Interviewer: One phenylalanine on a loop of this target touches all three binding loops of the starting nanobody. The target is an ApeI dehydratase-like domain-containing protein from Pseudonocardiaceae, and both chains are numbered sequentially.

Target: MEQSDTTAVARMVVAADDPVFAGHFPDFPIFPGVAVVEFAHRAATATGGLRLAAIESTRFVRPTLPGTTLTVHVTWDDAGRRCAAAVSDADGVVARVKLRYEPC

Starting nanobody: QVQLQESGGGLVMTGGSLRLSCAVSGRDLDLLVIAWFRQAPGKEREFVSGMLWYNGKTYSADSVKDRFTISRDKTKNTVYLQMNSLKPEDTAVYYCAALDTSFYSSPTSPSQYQYWGQGTQVTVSS

Folding the sequences together gives this model.
């Protein structure tokens, strides 16, 4: 994971055997949008000390399938309370999420 | 704000073929599964075949996968169901439906689909 004062970058592979696929999508697996938002949230809070106060917006562009590598770019505002996360795969952005945080 | 309109239904003899069309309009089509369901008299609505719009990946019920093919034409925003070797058991109202994959749980369950067409009747006679 690459970080600076106002940015962070993280990657994950969406494994075909991810528990999120069990029981719901055995024959047509699609990584749910809530899991994409969770990935963005984990990337934003990798250093700790912050609690999610709100998901201010989500914008999905297209679904994520098993075997996809996701990359998230997190950019913080000056106060360190709000961030914008752009989640992408090899073909471009799949979701944009705006999150607001508060100190623990 | 997805709208779906079916066409191409009708009366056909056993062993015949028919192609259904579903015109799709709206925004964010790449998020959608477009699927065909059917409902015979006195029966529940059942999944026939579906397609993930953005990459064309398809899935069909075992009962029809040898005879029915789902396809799309992106330039016309249209999904097709080619039905071959038709049997009287295929007689039903056929519905085109769309599922927004941002919030879905089962693409073969009709209760998960948010947008529905009006249906087109297919009747297969002996």
């Amino acid at each position: 994971m690459e970080q600076s004062d106002t940015t962070a970058v993280a990657r994950m592979v969406v494994a075909a055997d991810d528990p999120v696929f069990a029981g719901h999508f055995p024959d047509f697996p699609i990584f749910p949008g809530v899991a994409v938002v969770e990935f963005a949230h984990r990337a934003a809070t990798a250093t700790g000390g912050l609690r999610l106060a709100a998901i201010e917006s989500t914008r999905f562009v297209r679904p994520t399938l098993p075997g996809t590598t996701l990359t998230v770019h997190v950019t913080w505002d000056d106060a360190g309370r709000r961030c914008a996360a752009a989640v992408s795969d090899a073909d471009g952005v799949v979701a944009r999420v705006k999150l607001r945080y508060e100190p623990c | 704000q997805v709208q779906l309109q079916e066409s191409g239904g009708g009366l056909v003899m056993t062993g015949g073929s028919l192609r259904l069309s579903c015109a799709v309009s709206g925004r964010d089509l790449d998020l959608l599964v477009i699927a065909w369901f059917r409902q015979a008299p006195g029966k529940e609505r059942e999944f026939v075949s579906g397609m993930l719009w953005y990459n064309g990946k398809t899935y069909s019920a075992d009962s029809v996968k040898d005879r029915f093919t789902i396809s799309r034409d992106k330039t016309k925003n249209t999904v097709y169901l080619q039905m071959n070797s038709l049997k009287p058991e295929d007689t039903a109202v056929y519905y085109c439906a769309a599922l927004d994959t941002s919030f879905y749980s089962s693409p073969t369950s009709p209760s998960q689909y948010q947008y529905w067409g009006q249906g087109t009747q297919v009747t297969v006679s002996s």

How do they meet?

Designer: That phenylalanine is the target's F28, which the binder's V33, L52, Y59 and P107 rest against. The binder's L31, Y54, T101 and S102 cover a second patch, the target's F60 through P63. Every structure and outcome here is computed, and nothing is measured. Each trial tests one binder mutation against the baseline, the best design so far.

Interviewer: What does Y104W do in CDR3?

Designer: The modelled interaction stays about the same. Tyrosine only grazes the target's I30, and tryptophan has no reliable placement, so no new contact can be claimed.

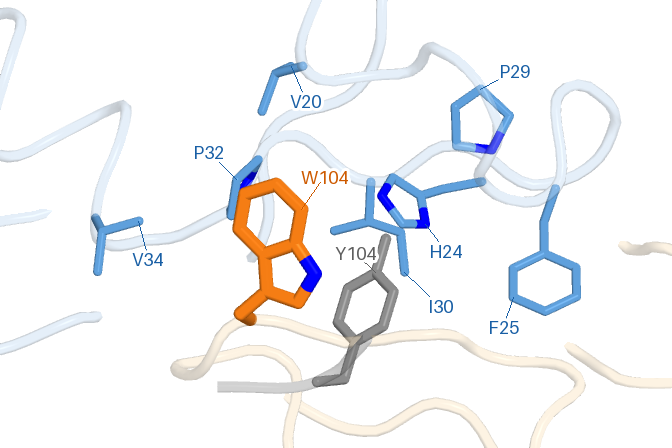
Y104W near the target's H24, I30 and P32, with the old side chain gray, the new one orange and target residues blue. In every panel, a dashed line is a polar contact in that particular model; a bond that most other predictions lack is treated as absent in the text.

Interviewer: And S105R, next door?

Designer: It leaves the modelled interaction essentially unchanged. Serine and arginine both merely brush the target's F25, so the added length and charge seem to find no partner.

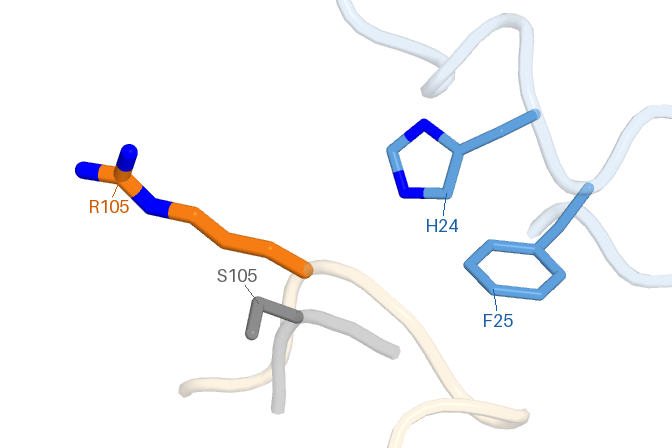
S105R beside the target's H24 and F25.

Interviewer: What about S105A?

Designer: The predicted interaction holds level. Alanine loses the faint touch on the target's F25, which suggests that contact contributes little here.

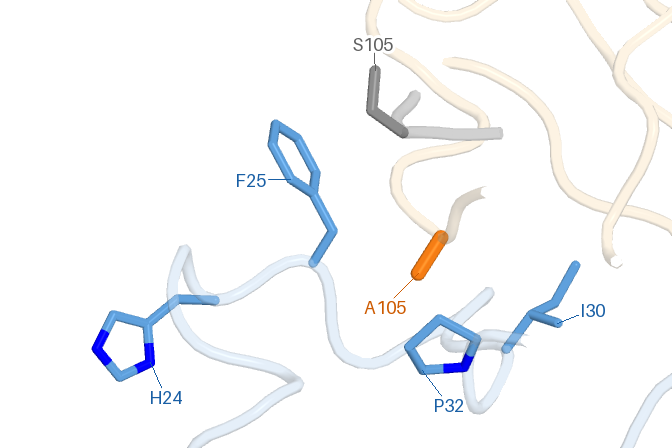
S105A with the target's H24, F25, I30 and P32.

Interviewer: How does Y104T fare?

Designer: There is no real shift in the modelled interaction. A light touch on the target's I30 gives way to one on P32. With larger and smaller replacements both tolerated, this side chain appears to matter little in the starting design.

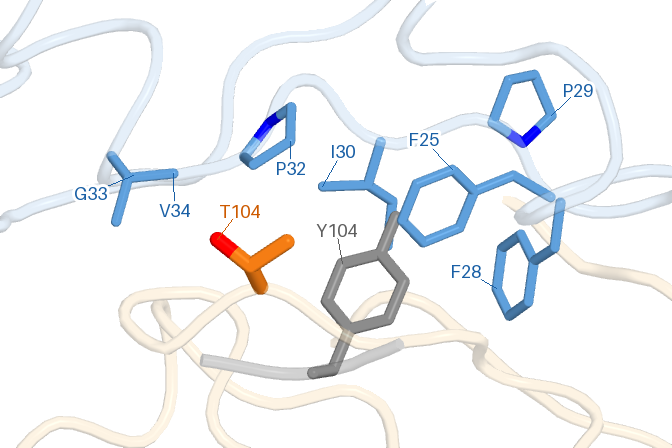
Y104T near the target's F28, I30 and P32.

Interviewer: What happens with S106R?

Designer: The modelled interaction gets weaker. Serine skims the target's H24 and F25, while arginine cannot be placed with confidence. A long, charged side chain may be hard to accommodate there.

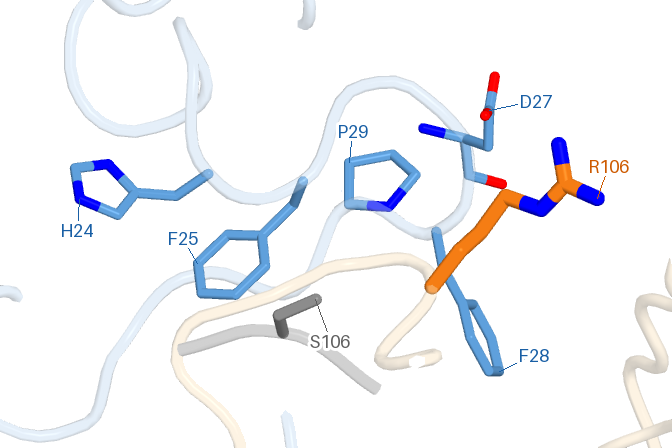
S106R, laid onto the earlier design's pose, near the target's H24, F25 and F28.

Interviewer: And D30Y, in CDR1?

Designer: This gives a weaker modelled interaction. Aspartate lightly touches the target's V61, R62 and P63, and tyrosine's position is uncertain. Perhaps a small, negative residue suits that edge better than a ring, although no salt bridge to R62 appears.

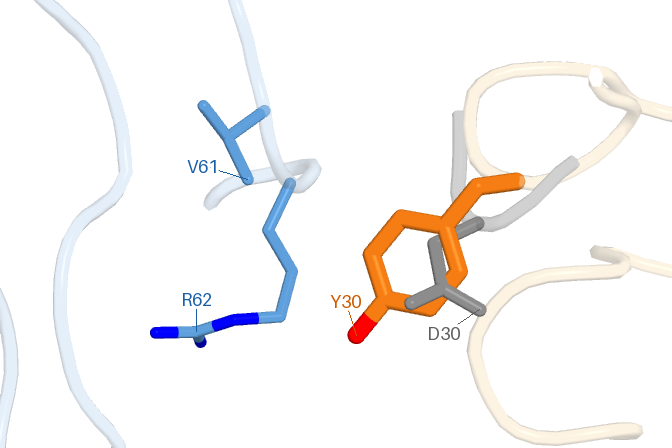
D30Y beside the target's V61 and R62.

Interviewer: What comes of P107L, in CDR3?

Designer: The modelled interaction hardly moves. Proline lies against the target's F28, and leucine reaches F25 too. The binder's K57, Y59 and Y104 also gain packing, while its L52 loses the target's L65. The contacts don't explain why these additions bring no benefit.

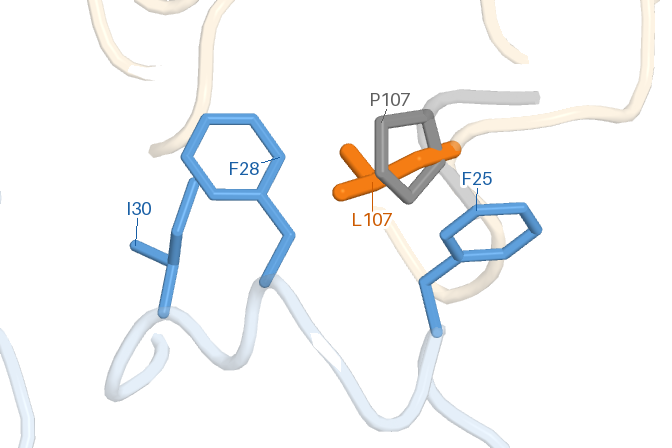
P107L with the target's F25, F28 and I30.

Interviewer: And P110E, further along?

Designer: Predicted binding is much as before. Neither residue makes lasting contact with the target, though the binder's K57 now meets the target's F28. The baseline is still the starting design.

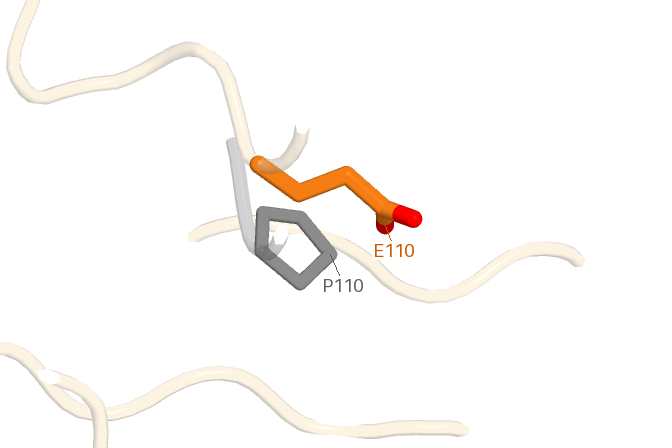
P110E, with no target residue close enough to be drawn.

Interviewer: What does Y54F do in CDR2?

Designer: The modelled interaction gets stronger, and Y54F enters the baseline. Both rings lie against the target's R62 and P63. Elsewhere, the binder's T108 gains the target's F25, and its L52 loses F28. Dropping the hydroxyl may suit a surface of proline and arginine's carbon chain, but the contacts don't settle the cause.

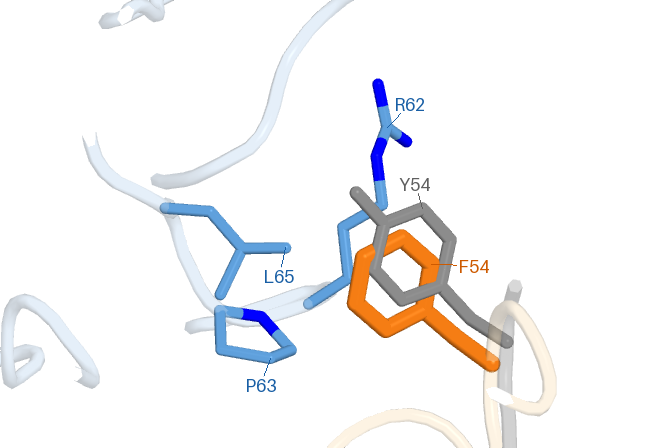
Y54F with the target's R62, P63 and L65.

Interviewer: How about S102Y, in CDR3?

Designer: The modelled interaction becomes far stronger, so this mutation is kept too. Serine packs against the target's F60 and makes backbone-to-backbone hydrogen bonds with G33 and V34, in a helix. Tyrosine retains all that and also packs against G33 and V34. Glycine has no side chain, which plausibly lets a flat ring lie close and cover hydrophobic surface.

Nearby, the binder's Y104 gains packing and a backbone hydrogen bond with the target's H24, and its K57 meets F28. The binder's L52, T101 and S105 lose the target's L65, P63 and I30, respectively.

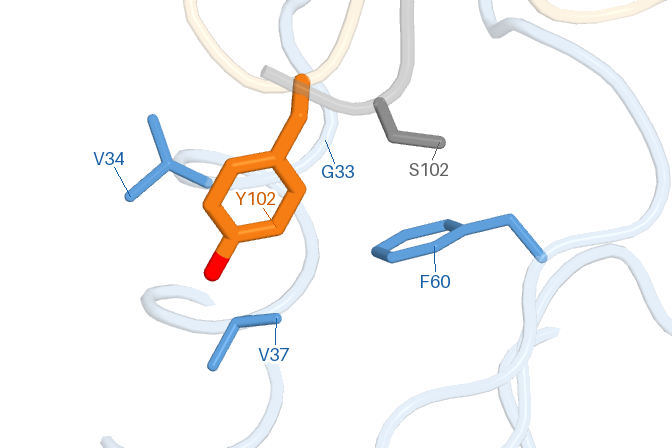
S102Y among the target's G33, V34, V37 and F60.

Interviewer: What does D30I do on this baseline?

Designer: It weakens the modelled interaction. Isoleucine grazes the target's V61 and P63 just as aspartate does, so it adds hydrophobic surface with apparently little to bury it against. The binder's L31 gains the target's P63, but its Y104 loses the hydrogen bond to H24.

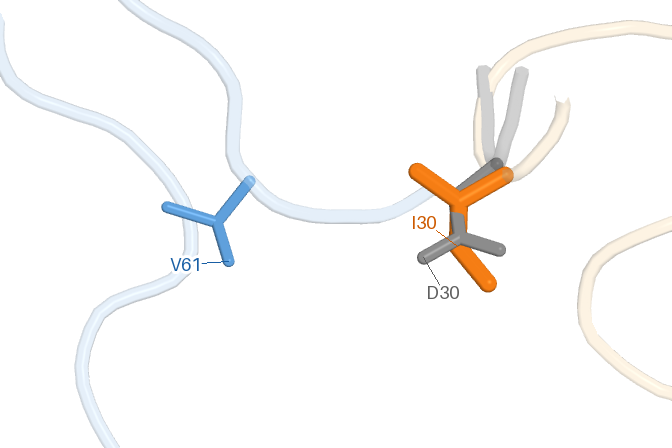
D30I beside the target's V61.

Interviewer: And S106G, in CDR3?

Designer: A stronger modelled interaction results, and S106G joins the baseline. Serine has no steady contact by now, and glycine just brushes the target's F25, too little to explain the gain. Given arginine's result, the loop may benefit from less bulk or more backbone freedom here.

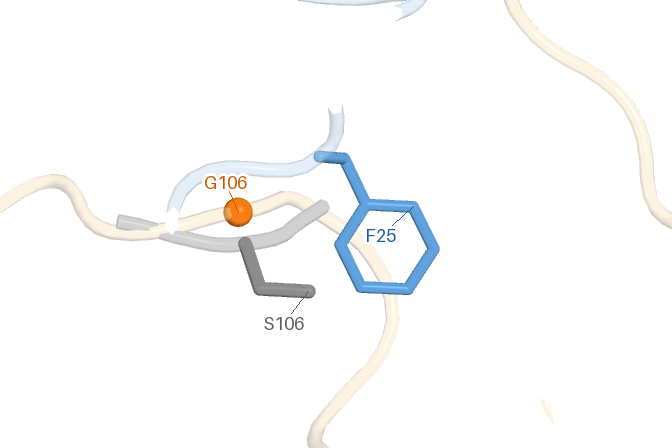
S106G next to the target's F25.

Interviewer: What about D30W?

Designer: The modelled interaction is much weaker. Aspartate skims the target's V61 and P63, tryptophan only P63, and the binder's neighboring L31 loses V61. All three replacements at this position remove the charge and add bulk, so either could be responsible.

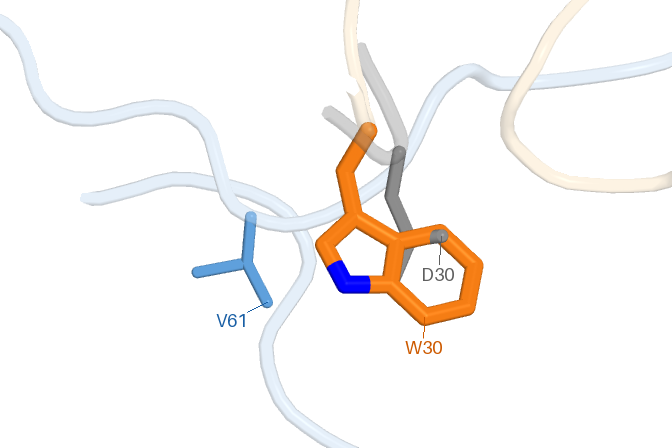
D30W near the target's V61.

Interviewer: How does Y102W turn out?

Designer: The modelled interaction weakens. In this baseline, tyrosine packs against the target's G33, V34, V37 and F60. Tryptophan keeps those contacts and the backbone hydrogen bonds, and even adds T58. The contacts don't account for the loss, though the larger ring may fit less comfortably.

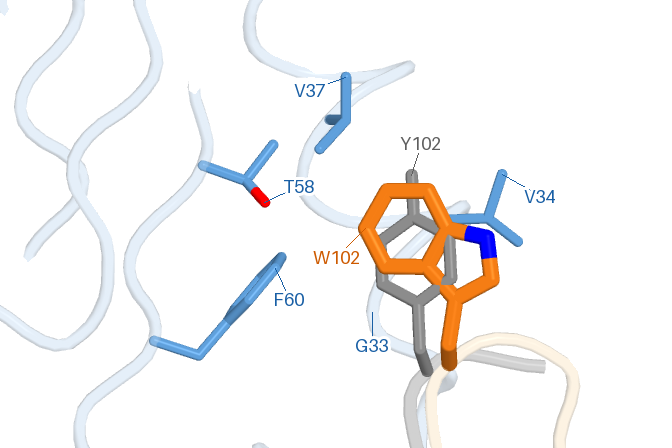
Y102W with the target's G33, V34, V37, T58 and F60.

Interviewer: And F103L, beside it?

Designer: That makes the modelled interaction far weaker. Phenylalanine rests on the target's V34, whereas leucine has no dependable pose. Both are hydrophobic, so the ring's size or flatness probably matters.

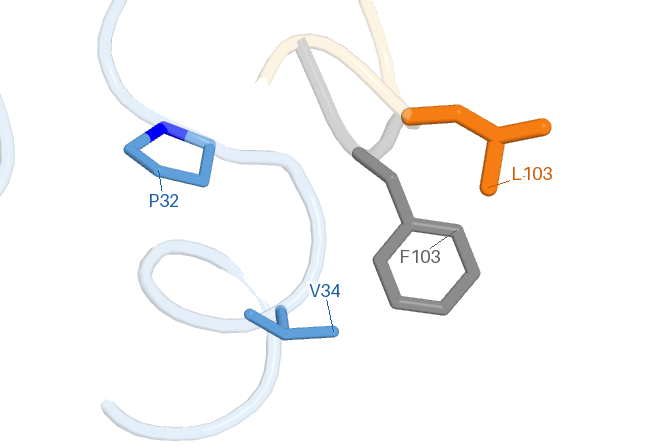
F103L near the target's P32 and V34.

Interviewer: What happens with Y102G?

Designer: The modelled interaction weakens sharply. Glycine removes the ring that covers the target's G33, V34, V37 and F60, and its placement is uncertain, so whether the backbone hydrogen bonds survive is unclear.

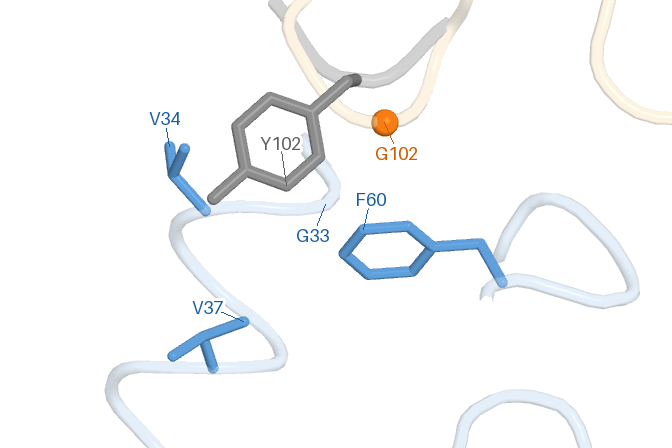
Y102G with the target's G33, V34, V37 and F60.

Interviewer: And Y102V?

Designer: Here the modelled interaction is also much weaker. Valine keeps the backbone hydrogen bonds to the target's G33 and V34, but packs only against F60. Like serine, it seems too short to cover the helix, which points to tyrosine's ring as the source of the advantage.

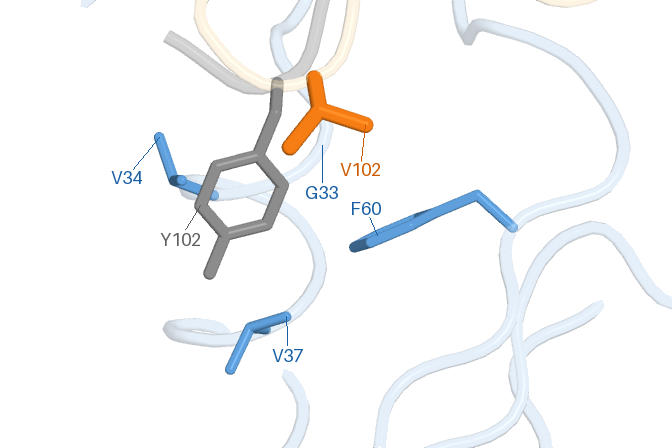
Y102V among the target's G33, V34, V37 and F60.

Interviewer: Which design comes out best overall?

Designer: The one carrying Y54F, S102Y and S106G. Its modelled interaction is far stronger than the starting design's, and its interface is predicted with confidence.

Final nanobody: QVQLQESGGGLVMTGGSLRLSCAVSGRDLDLLVIAWFRQAPGKEREFVSGMLWFNGKTYSADSVKDRFTISRDKTKNTVYLQMNSLKPEDTAVYYCAALDTYFYSGPTSPSQYQYWGQGTQVTVSS

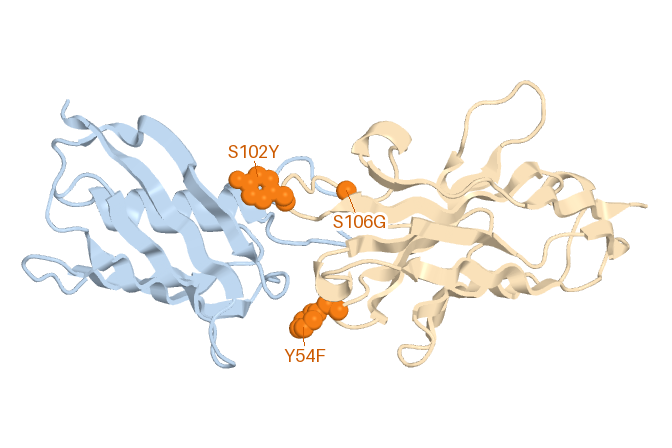
The final complex, with the target pale blue, the binder pale orange and the side chains that differ from the start as orange spheres.

Interviewer: So what does this target want from a binder?

Designer: The predictions favor well-fitted aromatic rings on a mostly hydrophobic surface. At binder position 102, tyrosine does best of those tried, covering the target's G33, V34, V37 and F60 while its backbone hydrogen-bonds to the helix. They favor phenylalanine at 103, against the target's V34, and at 54, against R62 and P63.

Around these, the binder's L31 covers the target's F60 through P63, and its L52 meets I30 and P63. The binder's V33, K57, Y59, P107 and T108 surround the target's F25 and F28, and its Y104 hydrogen-bonds to H24 and the backbone of F28.

At the binder's edges, the predictions favor glycine at 106 and aspartate at 30. They argue against arginine at 106, bulky hydrophobic residues at 30, leucine at 103, and shrinking or enlarging the tyrosine at 102, even when a larger ring touches more of the target.